# Design review: a minibinder against an Acidimicrobiales acyl carrier protein

The target was an acyl carrier protein from Acidimicrobiales, one of a family of small proteins that carry growing acyl chains between enzymes.

Target sequence: MTTPTATRQDIVDTVYEACVEILQADRSTLSETTAFAADLEADSLALVEIVMVLEERFDLRIPEEDLDGVDTIGAAADLVSERLAAAA

The 69-residue starting binder: SSEEEEAAEAAKEMAERVVEAIKSNPEASASFILKLVREAIEQLKEQFDNISDFKIEEFFRELRERLAQ

Predicted starting complex, target first:
Amino acid sequence: MTTPTATRQDIVDTVYEACVEILQADRSTLSETTAFAADLEADSLALVEIVMVLEERFDLRIPEEDLDGVDTIGAAADLVSERLAAAA
Amino acid sequence: SSEEEEAAEAAKEMAERVVEAIKSNPEASASFILKLVREAIEQLKEQFDNISDFKIEEFFRELRERLAQ
Repeated sequence: MTTPTATRQDIVDTVYEACVEILQADRSTLSETTAFAADLEADSLALVEIVMVLEERFDLRIPEEDLDGVDTIGAAADLVSERLAAAA
Repeated sequence: SSEEEEAAEAAKEMAERVVEAIKSNPEASASFILKLVREAIEQLKEQFDNISDFKIEEFFRELRERLAQ
């Protein structure tokens, strides 16, 4: 199955998987409004790891300064969507 | 092989240097940490042409262990 342009749902699903892998999150509790720090107790290193998983999966590079606004899973998905659109 | 052993040692040494940089900046943000991690991984990839994902995972494991204390 080839998806040359990732859908937003593909991106959201990838963020969920990264939270499960890196944060040991319970997949069934995750939603786009889930906060990395407040709900999943993620620290800055965990957020960096999640971002690097996304960069590798979607073959993109996220500007470092953009991480400071990534509070929720949905915000992470929006960031990736913006970077994919800019790279097109 | 000796290249794999060298890569593992280099990843560990790089993690130690990144931890020192982070601890030297107690207000380190996620953006600062990402910059350090990217530079570290780029240096490892320049030194070892096909550094495996396993060695990069070791780098992150070393970072987390040293920062969690």

The site was mostly helical. Target L45, V48, M52 and L67 formed a hydrophobic patch, bordered by the acidic E49, E55, E56, E64, E65 and D68 and by a loop carrying R61 and I62.

The starting binder faced this site with its second and third helices. Binder L34 and V37, in helix 2, lay against target V48 and M52, while binder R38 formed salt bridges with target E55 and E64. In helix 3, binder F60, L63 and R64 gathered around target L45.

All structures and binding effects were evaluated in silico rather than measured. In each round, a script made replacements in the parent, meaning the best design up to that point.

## Round 1: K35H and F60R

The predicted interface with K35H in helix 2 and F60R in helix 3 was worse than the parent's, and neither replacement was kept. Binder H35 added a hydrogen bond to target E64. However, F60 had rested on target L45, E49 and M52, whereas the arginine only grazed M52. Losing the ring from a hydrophobic surface was the likelier cause, although the pairing left that unproven.

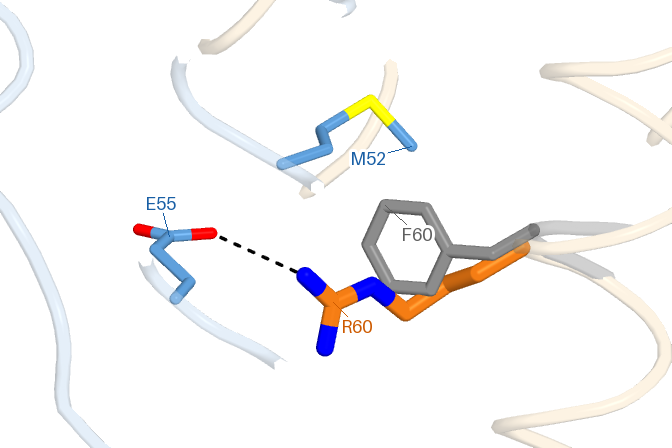
F60R near target M52 and E55, with the old binder overlaid on the new pose, the old side chain in gray, the new one in orange and target residues in blue. Each close-up shows one of several predicted models, with close polar atoms joined by dashes; only those that persist from model to model count as bonds in the text.

## Round 2: K35R

When K35R was introduced, predicted binding held steady, and the parent stayed. Lysine and arginine both lay against target E64, so one long, positive side chain appeared to serve as well as the other.

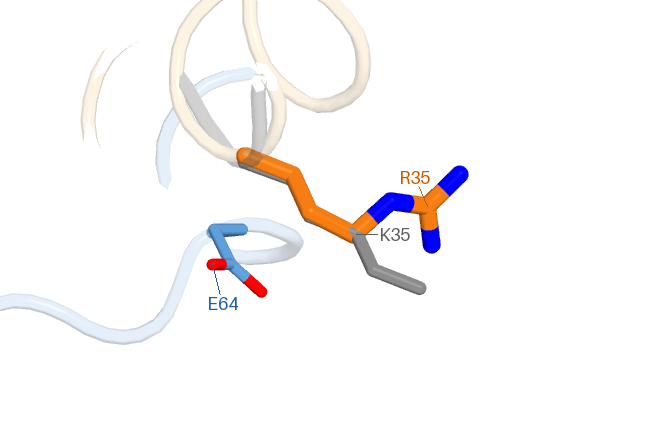
K35R beside target E64.

## Round 3: L34K

The form with L34K, in helix 2, was predicted to perform better than the parent and took its place. The lysine retained the leucine's contacts with target V48, M52, E64 and L67 and also reached V51. It formed a salt bridge with target E55 and a hydrogen bond to the backbone of target I62, taking over both from binder R38. Elsewhere, binder I56 settled against target M52 and V53.

Lysine probably suited this boundary because its hydrocarbon stem could cover the hydrophobic patch while its charged tip reached polar partners at the edge.

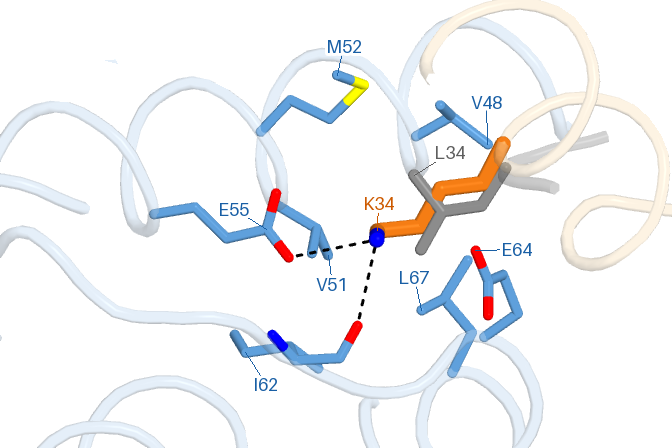
L34K among target V48, V51, M52, E55, I62, E64 and L67.

## Round 4: F60Y

F60Y was predicted to hinder binding severely and was dropped. The phenylalanine had touched target L45, V48, E49 and M52, but the tyrosine retained only E49. Binder I56 also lost its hold on target M52 and V53. Since the only addition was a hydroxyl, this largely nonpolar spot seemed to tolerate its polarity or extra length poorly.

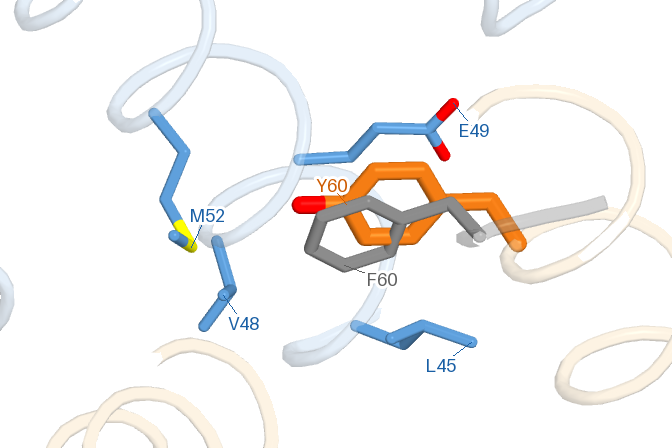
F60Y with target L45, V48, E49 and M52.

## Round 5: K34R and V37A

The modelled interface with K34R and V37A, both in helix 2, was far worse than the parent's, so the parent stayed. Binder R34 paired with target E64 but lacked the lysine's links to target E55 and I62, which returned to binder R38. It also lost target V51, M52 and L67. Binder A37 no longer reached target M52 as the valine had. A poorer fit of the broad arginine tip, the loss of valine's bulk, or both could have been responsible.

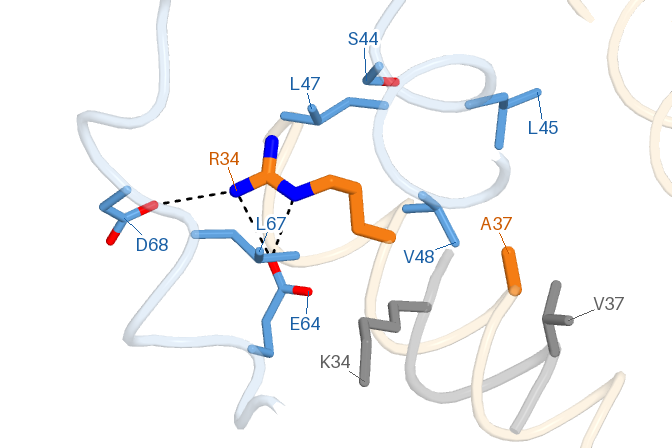
K34R and V37A, with target residues including V48, E64 and L67.

## Round 6: S31R and R38Y

When S31R and R38Y were introduced into helix 2, predicted binding improved, and both joined L34K in the parent. The serine had touched only target E64, whereas R31 also lay along target E65 and formed a salt bridge with D68. Binder Y38 gave up the arginine's salt bridge to target E64, but gained contact with target M52 and stayed against target R61 without bringing a like charge near it. Both changes made chemical sense, and neither could be credited alone.

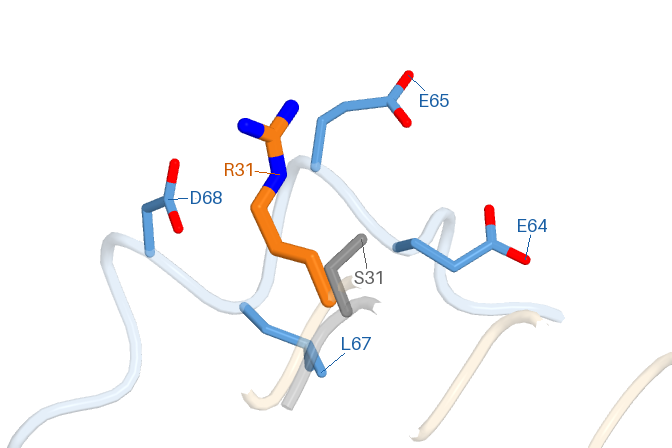
S31R near target E64, E65, L67 and D68.

## Round 7: K35R and E42D

The form with K35R and E42D in helix 2 was predicted to perform far worse than the parent and was set aside. Binder R35 only brushed target E64, where the lysine had rested, and position 42 had no stable target contact with either side chain. Binder K34 lost target V51 and M52, although other contacts appeared. K35R had been neutral in an earlier parent, and these shifts did not clearly explain so large a drop.

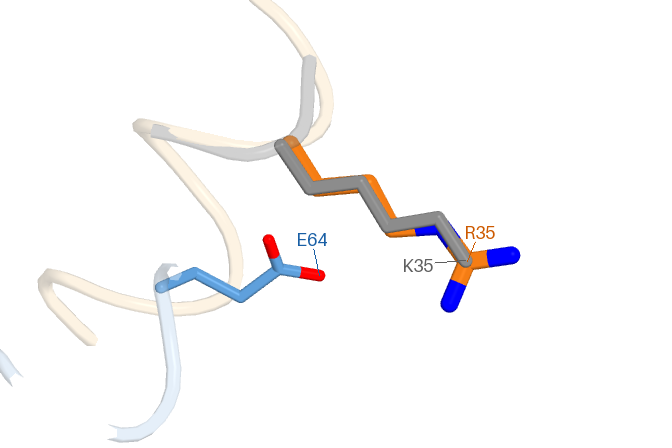
K35R and target E64.

## Round 8: I56R

I56R, in helix 3, was predicted to hinder binding greatly and was not kept. The isoleucine had covered target M52 and V53. The arginine held on to M52 and formed a salt bridge with target E56, but left V53. Binder K34 also lost target M52, and binder K35 lost target E64. In this setting, the new charge pair apparently did not make up for the lost packing.

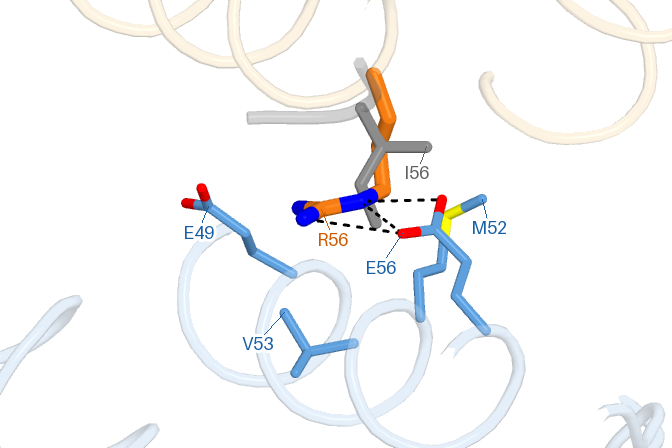
I56R with target E49, M52, V53 and E56.

## Round 9: K12R and I56R

The computed interface with K12R and I56R was far worse than the parent's, and the pair was discarded. Binder position 12, in helix 1, made no lasting target contact before or after. Binder R56 now bridged to both target E49 and E56, yet again lacked the isoleucine's contact with V53, while binder K34 lost target V51 and M52. Even a second salt bridge seemed insufficient.

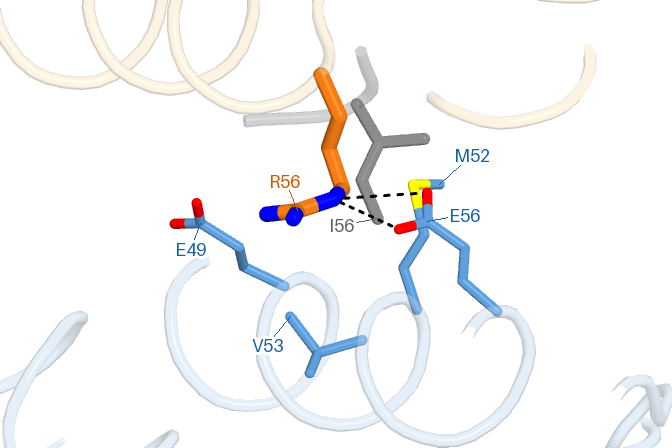
I56R facing target E49, M52, V53 and E56.

## Round 10: K34W and F54S

When K34W and F54S were introduced, predicted binding declined sharply, and the parent stayed. Binder K34 had made extensive packing and polar contacts, while F54, in the loop before helix 3, had only skimmed target E56. The variant could not be placed reliably on the target, so its contacts were unknown. A bulky, uncharged tryptophan could not have reproduced the lysine's salt bridge, but the loop replacement may also have mattered.

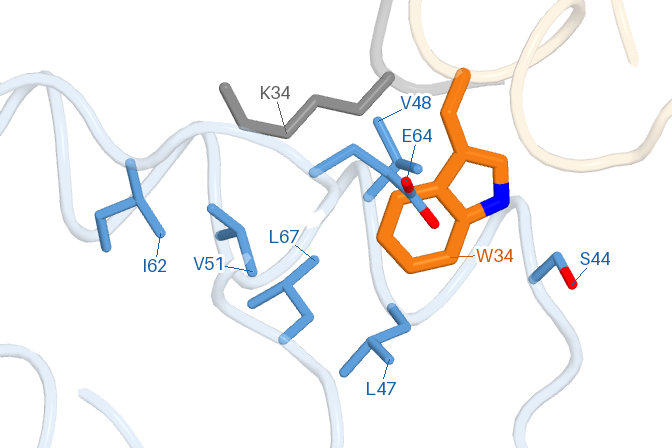
K34W, with target residues including V48, V51, I62, E64 and L67.

## Round 11: L63I

The L63I form was predicted to perform on a par with the parent, which was retained. Both side chains at this helix 3 position touched target L45, suggesting that the contact was insensitive to where the side chain branched.

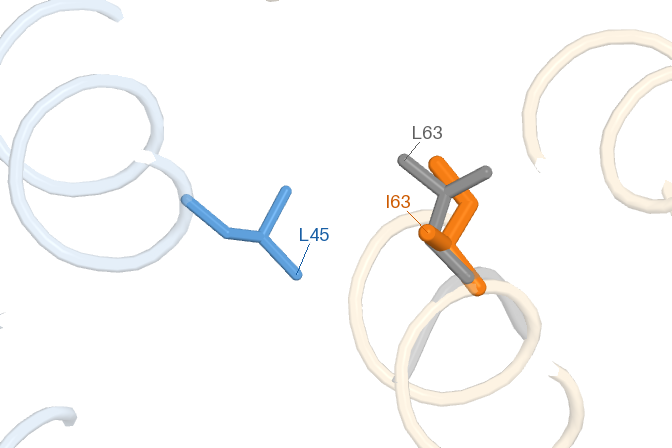
L63I beside target L45.

## Round 12: K34L and F60S

Together, K34L and F60S were predicted to hinder binding heavily, and neither was carried forward. The leucine still touched target V48, E64 and L67 but could not make the lysine's polar links to E55 and I62. The serine scarcely reached target M52, where the phenylalanine had spanned much of the patch. The binder shifted on the site, and its V37, Y38 and I56 all came away from target M52. Both replacements probably contributed.

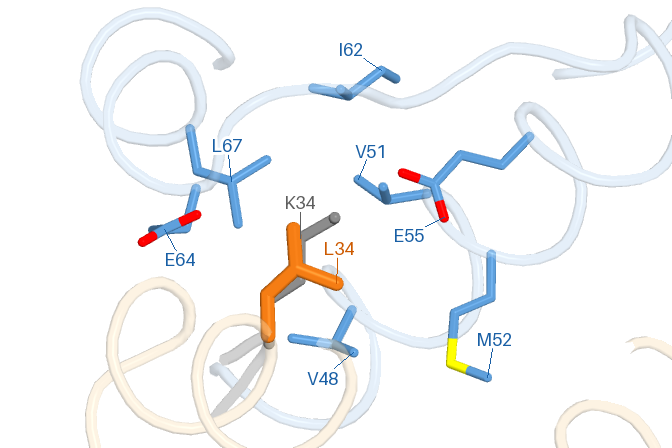
K34L among target V48, V51, M52, E55, I62, E64 and L67.

## Round 13: D53P and I56R

The predicted interface with D53P and I56R was better than the parent's, and this design became the new parent. Binder position 53, in the loop before helix 3, had no stable target contact as either aspartate or proline. Binder R56 formed salt bridges with target E49 and E56 while preserving the isoleucine's contacts with both M52 and V53. Binder Y38 gained a hydrogen bond to target E55 and binder K34 lost target M52, but both had also happened in round 9.

Round 8 had tested I56R alone on the same parent, so the difference lay in D53P. Stiffening the loop, or removing a negative charge near an acidic surface, may have let the arginine pack and pair at once. The proline was never tested without the arginine.

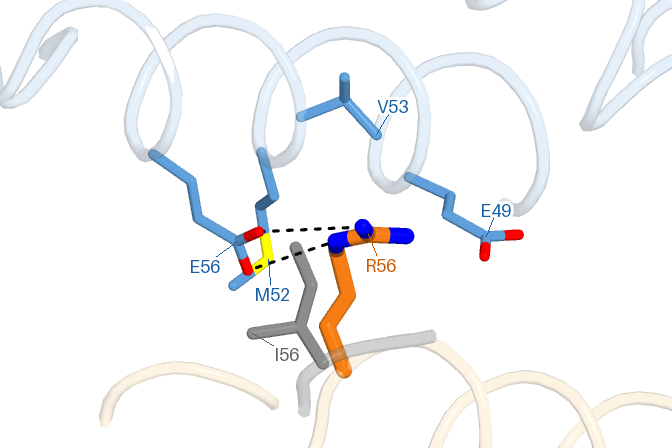
I56R alongside target E49, M52, V53 and E56.

## Round 14: E42D

When E42D was introduced alone, predicted binding was essentially unchanged, and the parent stayed. Neither acidic side chain engaged the target consistently, so shortening it presumably cost nothing at the interface.

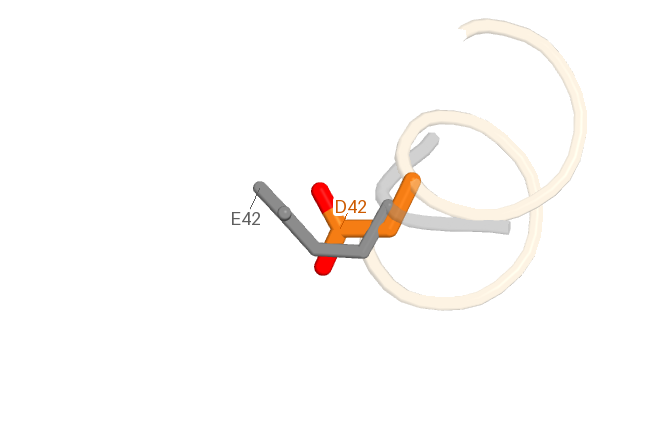
E42D, with no target residue near enough to be drawn.

## Round 15: E42D and Q43E

The form with E42D and Q43E was predicted to perform about as well as the parent and was not adopted. Neither helix 2 position held a target contact before or after. The added negative charge was probably too far from the acidic site to matter.

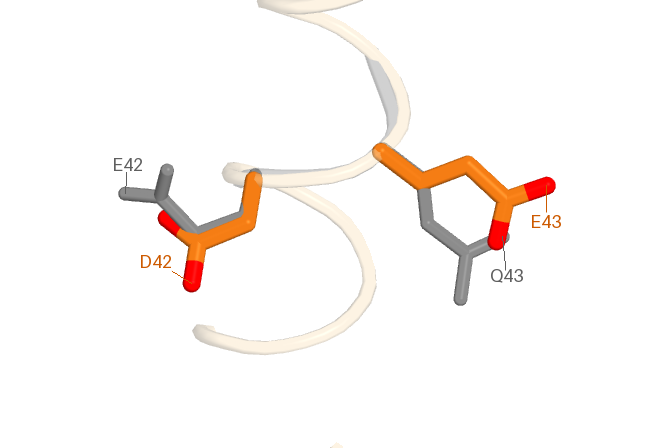
E42D and Q43E, with no target residue close enough to show.

## Round 16: Y38Q and F54E

Y38Q with F54E was predicted to hinder binding strongly, and the parent was retained. The tyrosine had lain against target M52, E55 and R61 and hydrogen-bonded to E55, whereas the glutamine kept only R61. Binder F54 had touched target M52 in this parent, but the glutamate found no stable partner. Binder R56 also lost target M52 and V53. Uncovering that methionine was a plausible cause, though the share of each replacement was unknown.

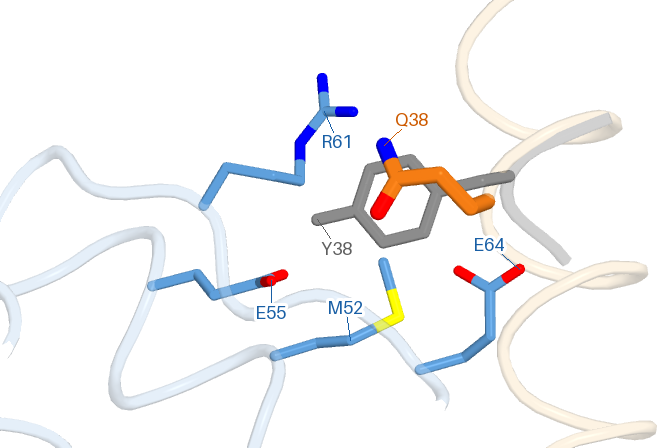
Y38Q with target M52, E55, R61 and E64.

## The final design: S31R, L34K, R38Y, D53P and I56R

The best design came from round 13. It was predicted to bind far better than the starting binder, and its interface was modelled with confidence.

Final sequence: SSEEEEAAEAAKEMAERVVEAIKSNPEASARFIKKLVYEAIEQLKEQFDNISPFKREEFFRELRERLAQ

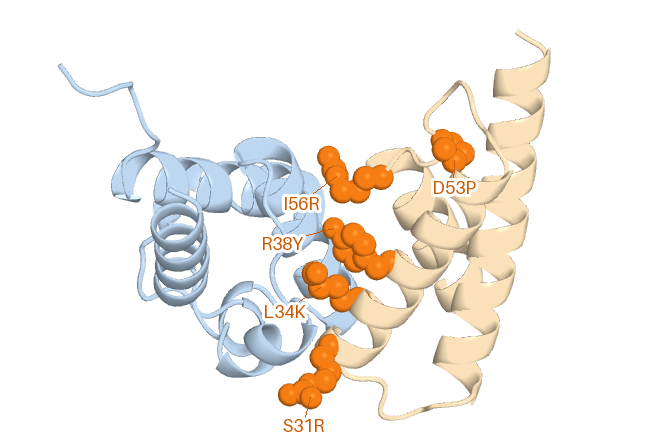
The final complex, with the target in pale blue, the binder in pale orange and the side chains that differ from the start as orange spheres.

## What this target wanted from a binder

The predictions favored covering the hydrophobic patch while reaching its acidic border with long, positive side chains. The clearest preferences, each supported by a single replacement, were for phenylalanine at binder position 60, over target L45, V48 and M52, and lysine at position 34, reaching target E55 and the I62 backbone. Binder A30, I33, V37, F54 and L63 supplied further nonpolar contact, and binder R64 paired with target E49.

Other preferences came in pairs. Arginine at binder position 31, near target D68, was favored together with tyrosine at 38, against target M52 and R61. Arginine at 56, between target E49 and E56, was favored only with proline at 53.

The predictions argued against tyrosine at binder position 60 and, on the evidence of paired replacements, against arginine or serine there, replacing K34, or trimming the side chains around target M52. Conservative replacements at binder positions 35, 42 and 63 were neutral singly, but K35R with E42D was a combination to avoid. Overall, new salt bridges accompanied better predicted binding when the hydrophobic packing around them largely survived.